# Fitting a nanobody to TonB

A proline on a strand of the energy transducer TonB, from Thalassomonas, meets side chains from all three binding loops (CDRs) of the starting nanobody. Around it lie hydrophobic residues, with a polar, charged loop nearby.

Target sequence, possibly a single domain: MKPHVLTFLGLLVLTGCNTTPTGHTELPLTEAELLTEKWQQLKRVEPLYPLESAKADKDGCVTLAYVITPDNLVEDIQVLEASNRYFAREAKKALSRWNWSQLKKGTIANPVKTRTRFEFCIEKQGEKQCDITALVNNKTCNGADVVPVVGKKTVTRTYPGK

Starting nanobody: QVQLVESGGGLVQAGGSLRLSCAASRRDYRIYAMAWFRQAPGKEREFVAKILVYIDAPTYGDSVKGRFTISRDKGKNTVYLQMDSLKPEDTAVYYCAALTRVSLSTEPEDMDYWGQGTQVTVSS

Co-folded model of the target and the binder:
């Protein structure tokens, strides 16, 4: 049995990868795709701050890789980096809830793989304020497309004042 | 209650340049994006330029690409619109707008705060 023949046949089988689950994950990463002008109608609602991390006064980050299709479906979501599973959970929820289905179809002709970095910072009244410009400089998670997420322990965005 | 104050408007000849400024009244208020729109008489408000202030990521309307540049002053809530190669069609009231949430939207309905506007007039 000759491993070179199997490798050669394997390459031919891999070129027909439309029969395998690895289709979109083989795409090259396009950095900061969503910051280009073709996506200007995308409304990127920030993730909720995870309660578990807010209670623990934890900051964190997540980088998600994903594929955008010509039909504006988001597929093959991968957690590349995450400070903890709670930040990853909320980042994935937010990504899936953006207004993808309301965008004009055909913005892209072929699937595009990109990544988005979420930077979470919890504010404590009278003790800590978050500087969103400084969050961009965090080195723990990678990605040029940054979504800052600021949580507040005494005021929430889902609980408007009277 | 972010107050936006535009400045730098005026009269300029075609082919000339003008620089608009927009300052936000509160330095500690979280502004995620600042934008410029314009409205000519009898027309709807048109998107001109936007910048995500925390990563310096600019976006431009099709009619101004290559001629206008949006930028910001680091450490301040101030943005600039450098307008080069001005045409009479650029005559309008220019409005500054701000987003206090993360959004890529360029729709006027989605902006959280507006300035009062500054007139730009481009003569032939």
């Amino acid at each position: 049995m000759k491993p070179h023949v199997l490798t050669f046949l394997g390459l031919l089988v891999l070129t027909g990868c439309n029969t395998t689950p690895t289709g979109h994950t083989e795409l090259p990463l396009t950095e900061a795709e969503l910051l280009t002008e073709k996506w200007q109608q995308l409304k990127r609602v920030e993730p909720l701050y995870p309660l578990e991390s807010a209670k623990a006064d934890k900051d964190g980050c997540v980088t998600l890789a994903y594929v955008i299709t010509p039909d504006n479906l988001v597929e093959d979501i991968q957690v590349l980096e995450a400070s903890n599973r709670y930040f990853a959970r909320e980042a994935k929820k937010a990504l899936s809830r953006w207004n993808w289905s309301q965008l004009k179809k055909g913005t892209i002709a072929n699937p595009v793989k990109t990544r988005t970095r979420f930077e979470f910072c919890i504010e404590k009244q009278g003790e800590k304020q978050c500087d969103i410009t400084a969050l961009v400089n965090n080195k723990t998670c990678n990605g040029a497309d940054v979504v800052p997420v600021v949580g507040k322990k005494t005021v929430t965005r889902t609980y408007p004042g009277k | 209650q972010v107050q936006l104050v535009e400045s730098g408007g005026g009269l300029v000849q075609a082919g000339g340049s003008l620089r608009l400024s927009c300052a936000a009244s509160r330095r500690d208020y979280r502004i995620y994006a600042m934008a410029w729109f314009r409205q000519a008489p009898g027309k709807e408000r048109e998107f001109v330029a936007k910048i995500l202030v925390y990563i310096d990521a600019p976006t431009y309307g099709d009619s101004v690409k290559g001629r206008f540049t949006i930028s910001r002053d680091k450490g301040k809530n101030t943005v600039y619109l450098q307008m080069d190669s001005l045409k009479p069609e650029d005559t309008a009231v220019y409005y500054c707008a701000a987003l206090t949430r993360v959004s890529l939207s360029t729709e006027p309905e989605d902006m959280d705060y507006w300035g009062q506007g500054t007139q730009v007039t481009v003569s032939s």

Numbering is sequential along each chain, without an antibody scheme. Every structure and outcome here is a computed prediction, and nothing has been measured. Replacements are always in the binder, and each candidate is built from, and compared with, the best design so far.

## Candidate 1

Problem: What do Val102 to Ile and Leu104 to Met, both in CDR3, do to the interaction?

Solution: They are predicted to loosen it and are dropped. Val102 rests against target Val147 and Pro148, and Leu104 against Leu34, Leu42 and Arg44. Both replacements stay hydrophobic, yet the binder cannot be placed reliably, suggesting that shape matters at one or both positions.

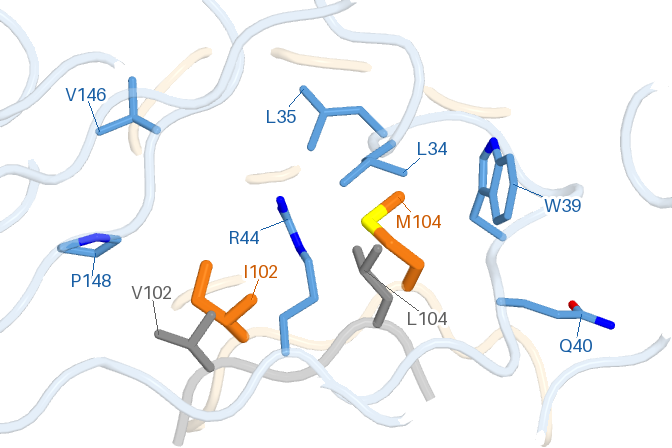
Leu104 to Met and Val102 to Ile near target Leu34, Arg44 and Pro148, with old side chains gray, new ones orange and target residues blue. These views use one predicted model apiece and draw its polar contacts as dashes; the description keeps to bonds found in a majority of the models.

## Candidate 2

Problem: Do Leu104 to Tyr and Ser105 to Asn, in CDR3, bring stronger binding?

Solution: No, predicted binding weakens, and neither is kept. Leu104 has hydrophobic contacts and a backbone hydrogen bond with target Leu42, while Ser105 only grazes that loop. The new binding position is uncertain, but the larger side chains may crowd this stretch.

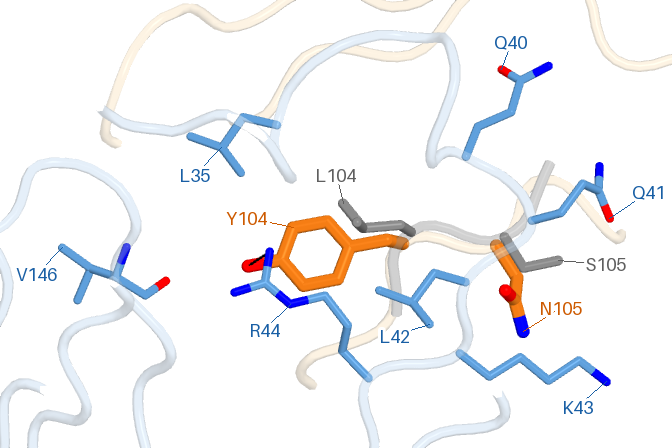
Leu104 to Tyr and Ser105 to Asn beside target Gln40 through Arg44.

## Candidate 3

Problem: What is the verdict on Val102 to Pro and Thr106 to Ser, in CDR3?

Solution: Beneficial, by prediction, and both carry forward. Pro102 keeps target Val147 and trades Pro148 for Glu46. Ser106 stays against target Gln40 and adds a backbone-to-backbone hydrogen bond with it. Proline restricts the backbone and may hold the loop in a useful shape, though the credit belongs to the pair.

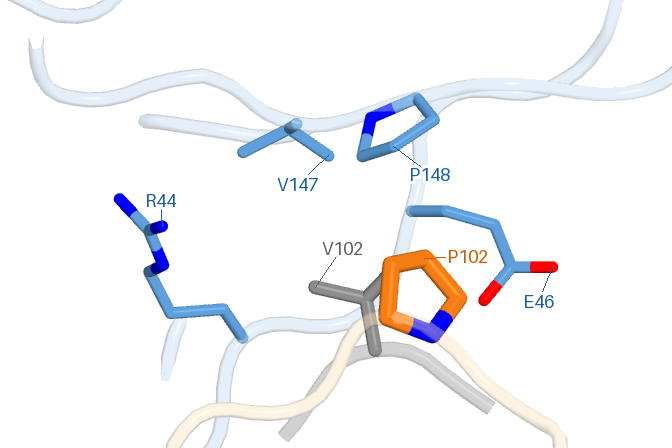
Val102 to Pro among target Arg44, Glu46, Val147 and Pro148.

## Candidate 4

Problem: With Tyr32 to Gly in CDR1 and Asp110 to Tyr in CDR3, should we expect improvement?

Solution: No, expect a steep decline, so both are discarded. Tyr32 covers target Ile132 and Pro148, and Asp110 forms a salt bridge with Lys43. No dependable complex emerges, plausibly because glycine has no side chain to cover that surface and tyrosine has no charge to pair with lysine.

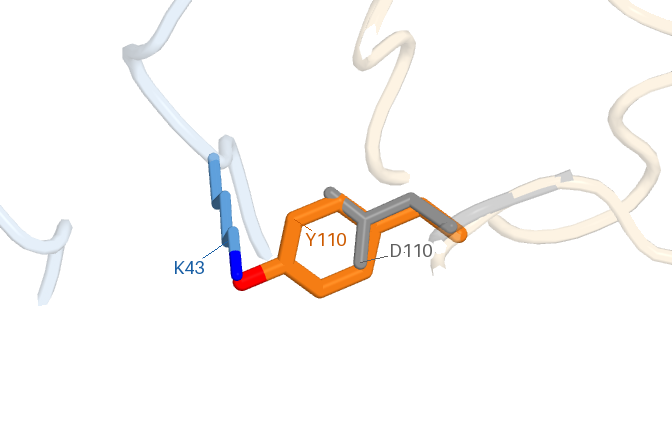
Asp110 to Tyr beside target Lys43, with the variant laid onto the earlier design's pose.

## Candidate 5

Problem: How do Leu52 to Asp and Tyr54 to Ala, in CDR2, affect the interaction?

Solution: They loosen it greatly in the prediction and are dropped. Tyr54 lies against target Ile132, Val136, Val146 and Pro148, and hydrogen bonds to the Val146 backbone. Leu52 brushes target Leu35. The new arrangement is unresolved, but alanine probably leaves a gap, and aspartate brings charge near a hydrophobic residue.

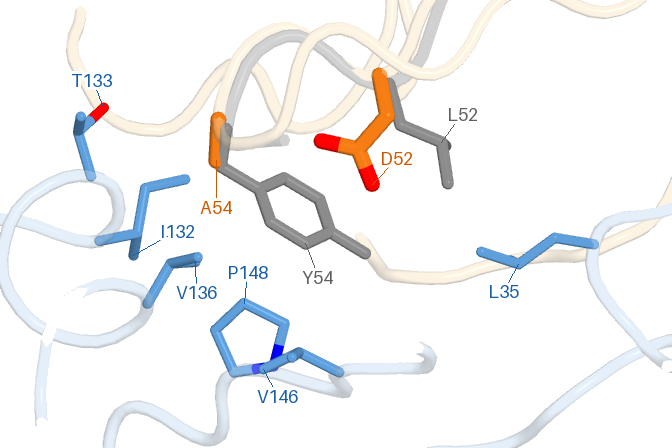
Tyr54 to Ala and Leu52 to Asp near target Leu35, Val136 and Val146, laid onto the earlier design's pose.

## Candidate 6

Problem: Do Tyr54 to Arg and Thr59 to Ile, in CDR2, strengthen binding?

Solution: No, modelled binding is far weaker, and neither stays. The binder has no trustworthy placement. Arginine is large, but its flexible, charged chain likely substitutes poorly for a ring in the hydrophobic patch. Isoleucine also removes the hydroxyl of Thr59, which sits against the charged target Glu37.

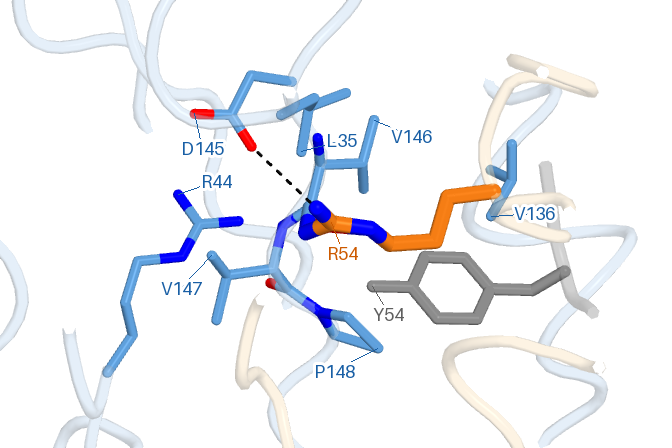
Tyr54 to Arg near target Val136, Val146 and Pro148.

## Candidate 7

Problem: How should we judge Arg101 to Met and Ser105 to Glu, in CDR3?

Solution: Strongly detrimental, as computed, so both are dropped. Arg101 only skims target Glu46, and Ser105 skims Gln40 and Leu42. The new complex is uncertain, and such light contacts do not explain the loss. Removing a positive charge near Glu46, or enlarging residue 105, may contribute.

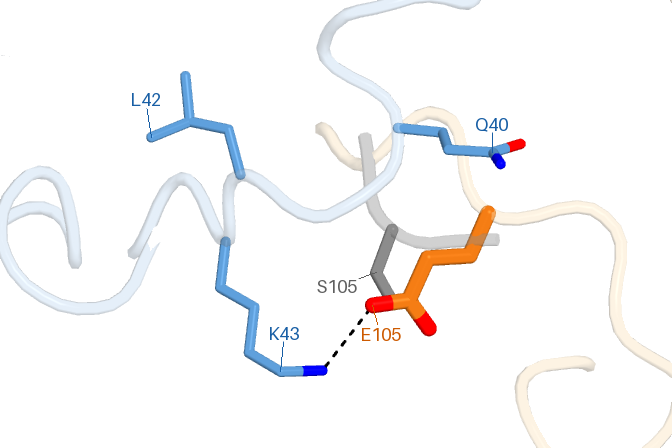
Ser105 to Glu beside target Gln40, Leu42 and Lys43.

## Candidate 8

Problem: If we introduce Leu52 to Arg and Thr59 to Val, in CDR2, should the binder improve?

Solution: No, a large decline is expected, and neither is kept. The prediction settles on no clear arrangement. Arginine puts charge near target Leu35, while valine keeps threonine's shape but offers no hydroxyl beside Glu37. Either mismatch could be responsible.

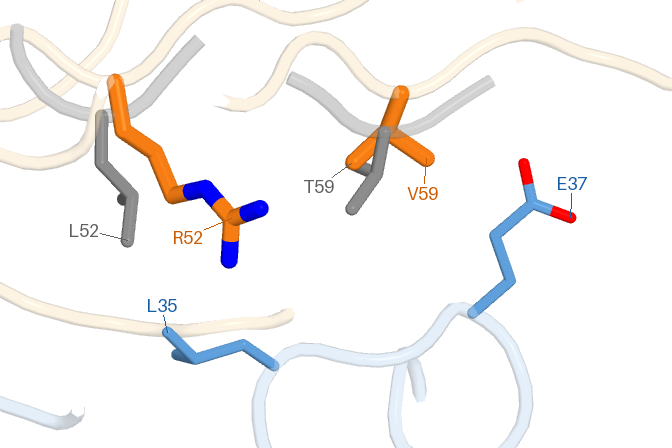
Thr59 to Val and Leu52 to Arg near target Leu35 and Glu37.

## Candidate 9

Problem: What do Tyr29 to Met in CDR1 and Ala57 to Thr in CDR2 do to the interaction?

Solution: They are predicted to tighten it, and both join the best design so far. Ala57 has no lasting target contact, whereas Thr57 reaches target Leu35, perhaps filling a small gap. Residue 29 makes no consistent contact either way, although an indirect effect remains possible.

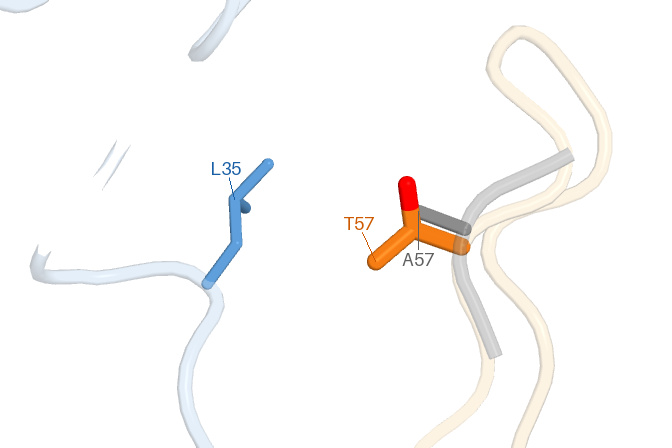
Ala57 to Thr beside target Leu35.

## Candidate 10

Problem: Does binding strengthen with Tyr54 to Pro in CDR2 and Tyr113 to Leu in CDR3?

Solution: No, predicted binding falls sharply, and both are discarded. No reliable fit is found. Proline lacks the reach and hydroxyl that Tyr54 brings to the patch around target Val146. Tyr113 has no regular target contact, making position 54 the likelier cause, though it is never changed alone.

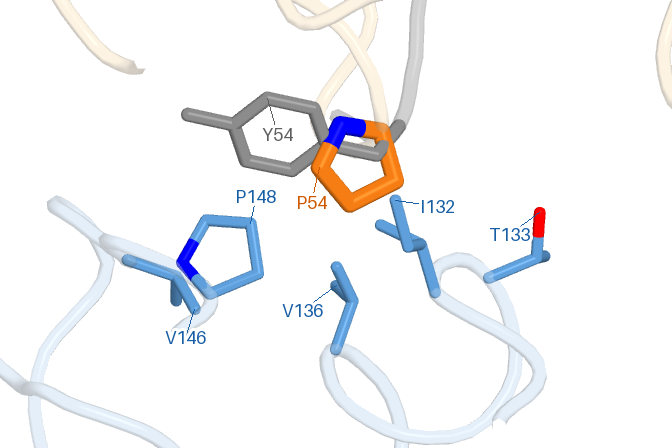
Tyr54 to Pro among target Ile132, Val136, Val146 and Pro148.

## Candidate 11

Problem: What is the verdict on Pro102 to Val and Ser106 to Thr, which restore the starting CDR3?

Solution: Strongly detrimental in the prediction, so proline and serine stay. Val102 still meets target Glu46 and Val147, and both new residues add hydrogen bonds, to Glu46 and Gln40 respectively. However, framework Phe47 loses target Gln40, and binder Asp62 approaches the like-charged Glu37. The local contacts do not explain the drop, which may reflect a change in loop shape.

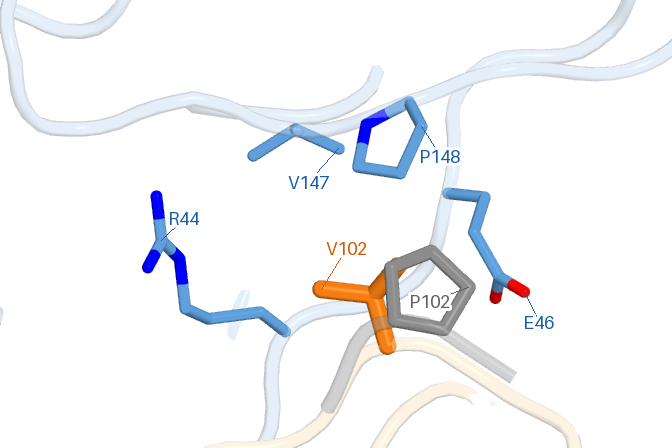
Pro102 to Val among target Arg44, Glu46, Val147 and Pro148.

## Candidate 12

Problem: Should we expect improvement from Ser103 to Phe, in CDR3?

Solution: No, expect a large decline, so serine stays. Ser103 just brushes target Lys43 and Arg44, while phenylalanine presses against both and against Val45. The added contact does not account for the result. A bulky, wholly nonpolar ring may suit this charged stretch poorly.

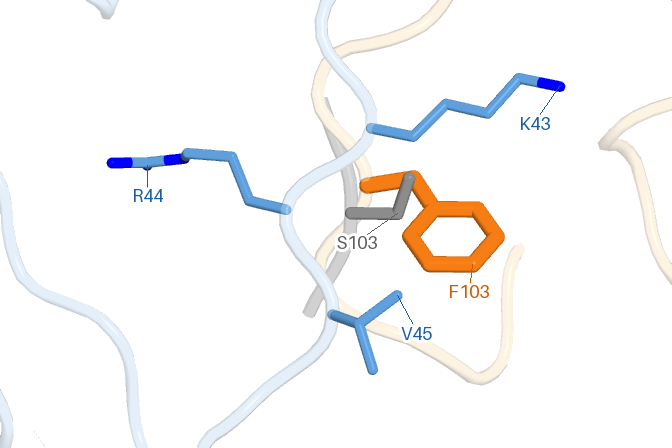
Ser103 to Phe beside target Lys43, Arg44 and Val45.

## Candidate 13

Problem: What happens to the interaction with Leu52 to His in CDR2 and Asp112 to Asn in CDR3?

Solution: It loosens in the prediction, and both are dropped. His52 gives up the light touch on target Leu35, and residue 112 has no stable contact before or after. Binder Tyr54 loses its hydrogen bond to target Val146, and binder Ile55 loses Val136. Leu52 may therefore help position its CDR2 neighbours.

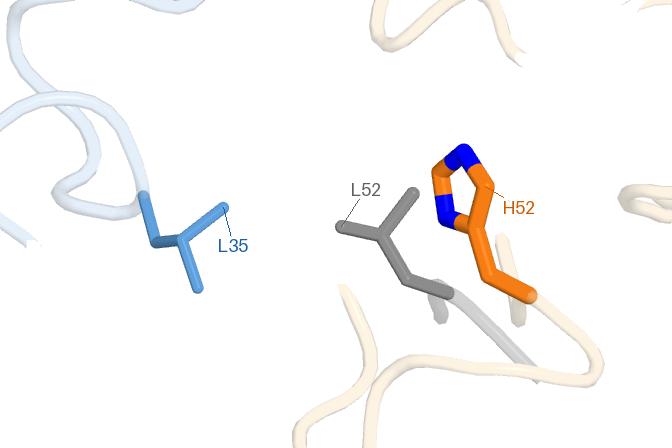
Leu52 to His near target Leu35.

## Candidate 14

Problem: Do Tyr32 to Met in CDR1 and Thr57 to Phe in CDR2 give stronger binding?

Solution: No, computed binding weakens, and neither is kept. Met32 still meets target Ile132 and Pro148, and Phe57 still meets Leu35. Yet binder Tyr54 loses target Ile132 and Val136, and Pro102 shifts from Val147 to Pro148. The replacements seem to keep their own partners while unsettling the surrounding fit.

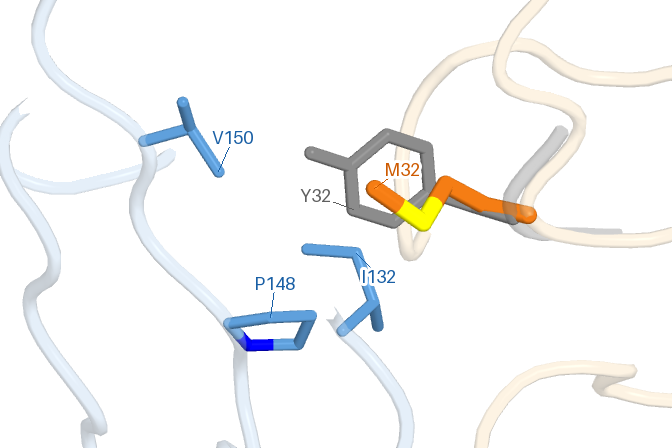
Tyr32 to Met near target Ile132, Pro148 and Val150.

## Candidate 15

Problem: How should we judge Ser103 to His, in CDR3?

Solution: Beneficial, as predicted, and it carries forward. His103 lies against target Lys43 and Arg44, which serine hardly reaches. In the binder, Pro102 also gains target Pro148, Ser105 gains Lys43, and Arg30 hydrogen bonds to the Cys130 backbone. Since phenylalanine fares badly here, histidine's smaller, polar ring probably suits these charged neighbours better.

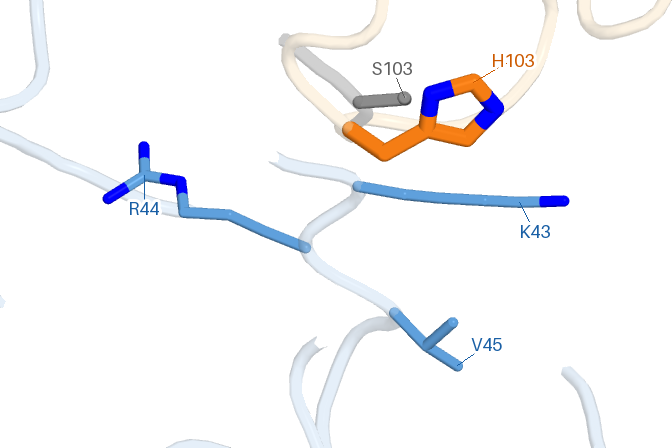
Ser103 to His beside target Lys43, Arg44 and Val45.

## Candidate 16

Problem: With Arg30 to Ser in CDR1 and Pro102 to Ile in CDR3, should the binder improve?

Solution: No, a severe decline is expected, and both are discarded. Arg30 forms a salt bridge with target Glu123 and lies along Ile132 and Val150, while Pro102 meets Glu46, Val147 and Pro148. The new placement is doubtful. Serine lacks arginine's charge and reach, and isoleucine lacks proline's backbone restraint, so either could matter.

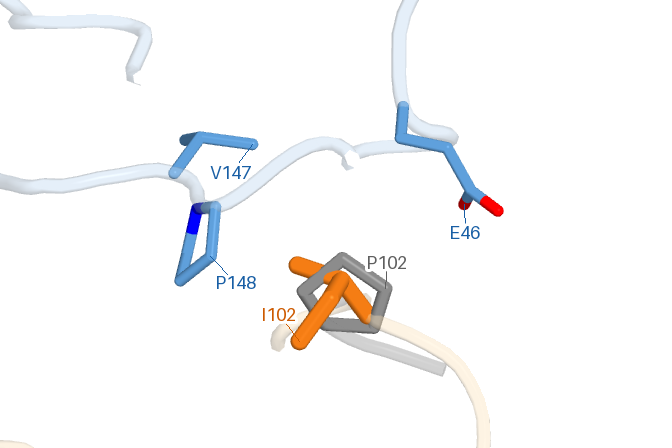
Pro102 to Ile among target Glu46, Val147 and Pro148.

## What this target wants

The best design overall is candidate 15, carrying Met29, Thr57, Pro102, His103 and Ser106. Its interface is confidently modelled, and its predicted binding is far better than the start's.

Final sequence: QVQLVESGGGLVQAGGSLRLSCAASRRDMRIYAMAWFRQAPGKEREFVAKILVYIDTPTYGDSVKGRFTISRDKGKNTVYLQMDSLKPEDTAVYYCAALTRPHLSSEPEDMDYWGQGTQVTVSS

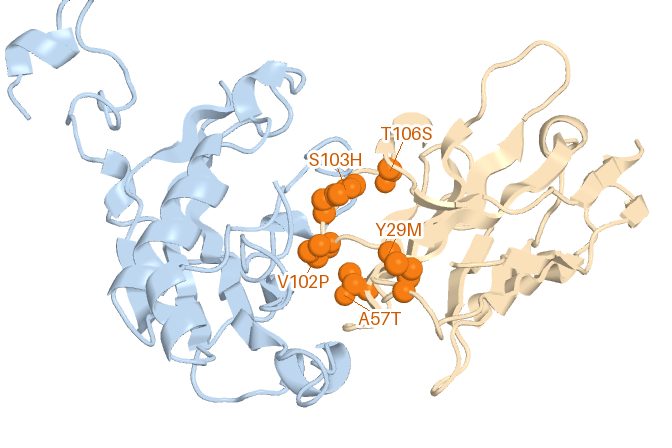
The whole final complex, with the target pale blue, the binder pale orange and side chains that differ from the start as orange spheres.

On the hydrophobic patch around target Ile132, Val136, Val146 and Pro148, the predictions favor tyrosines at binder positions 32 and 54, supported by Ile55. Near target Leu35 they favor Leu52 and the modest Thr57. The favored design also pairs opposite charges: binder Arg30 with target Glu123, Lys65 with Glu37, Arg101 with Glu46, and Asp110 with Lys43.

Along the target loop from Gln40 to Glu46, the predictions favor a rigid proline at binder position 102, a polar ring at 103, leucine at 104, and small serines at 105 and 106, whose backbones hydrogen bond to target Leu42 and Gln40.

They disfavor phenylalanine at 103 and, with less certainty because these changes come in pairs, losing either tyrosine ring, placing charge at 52, removing the hydroxyl at 59, enlarging 105 or removing the salt-bridging side chains. Throughout, the predictions favor a fit that preserves neighbouring interactions over one that merely adds contact.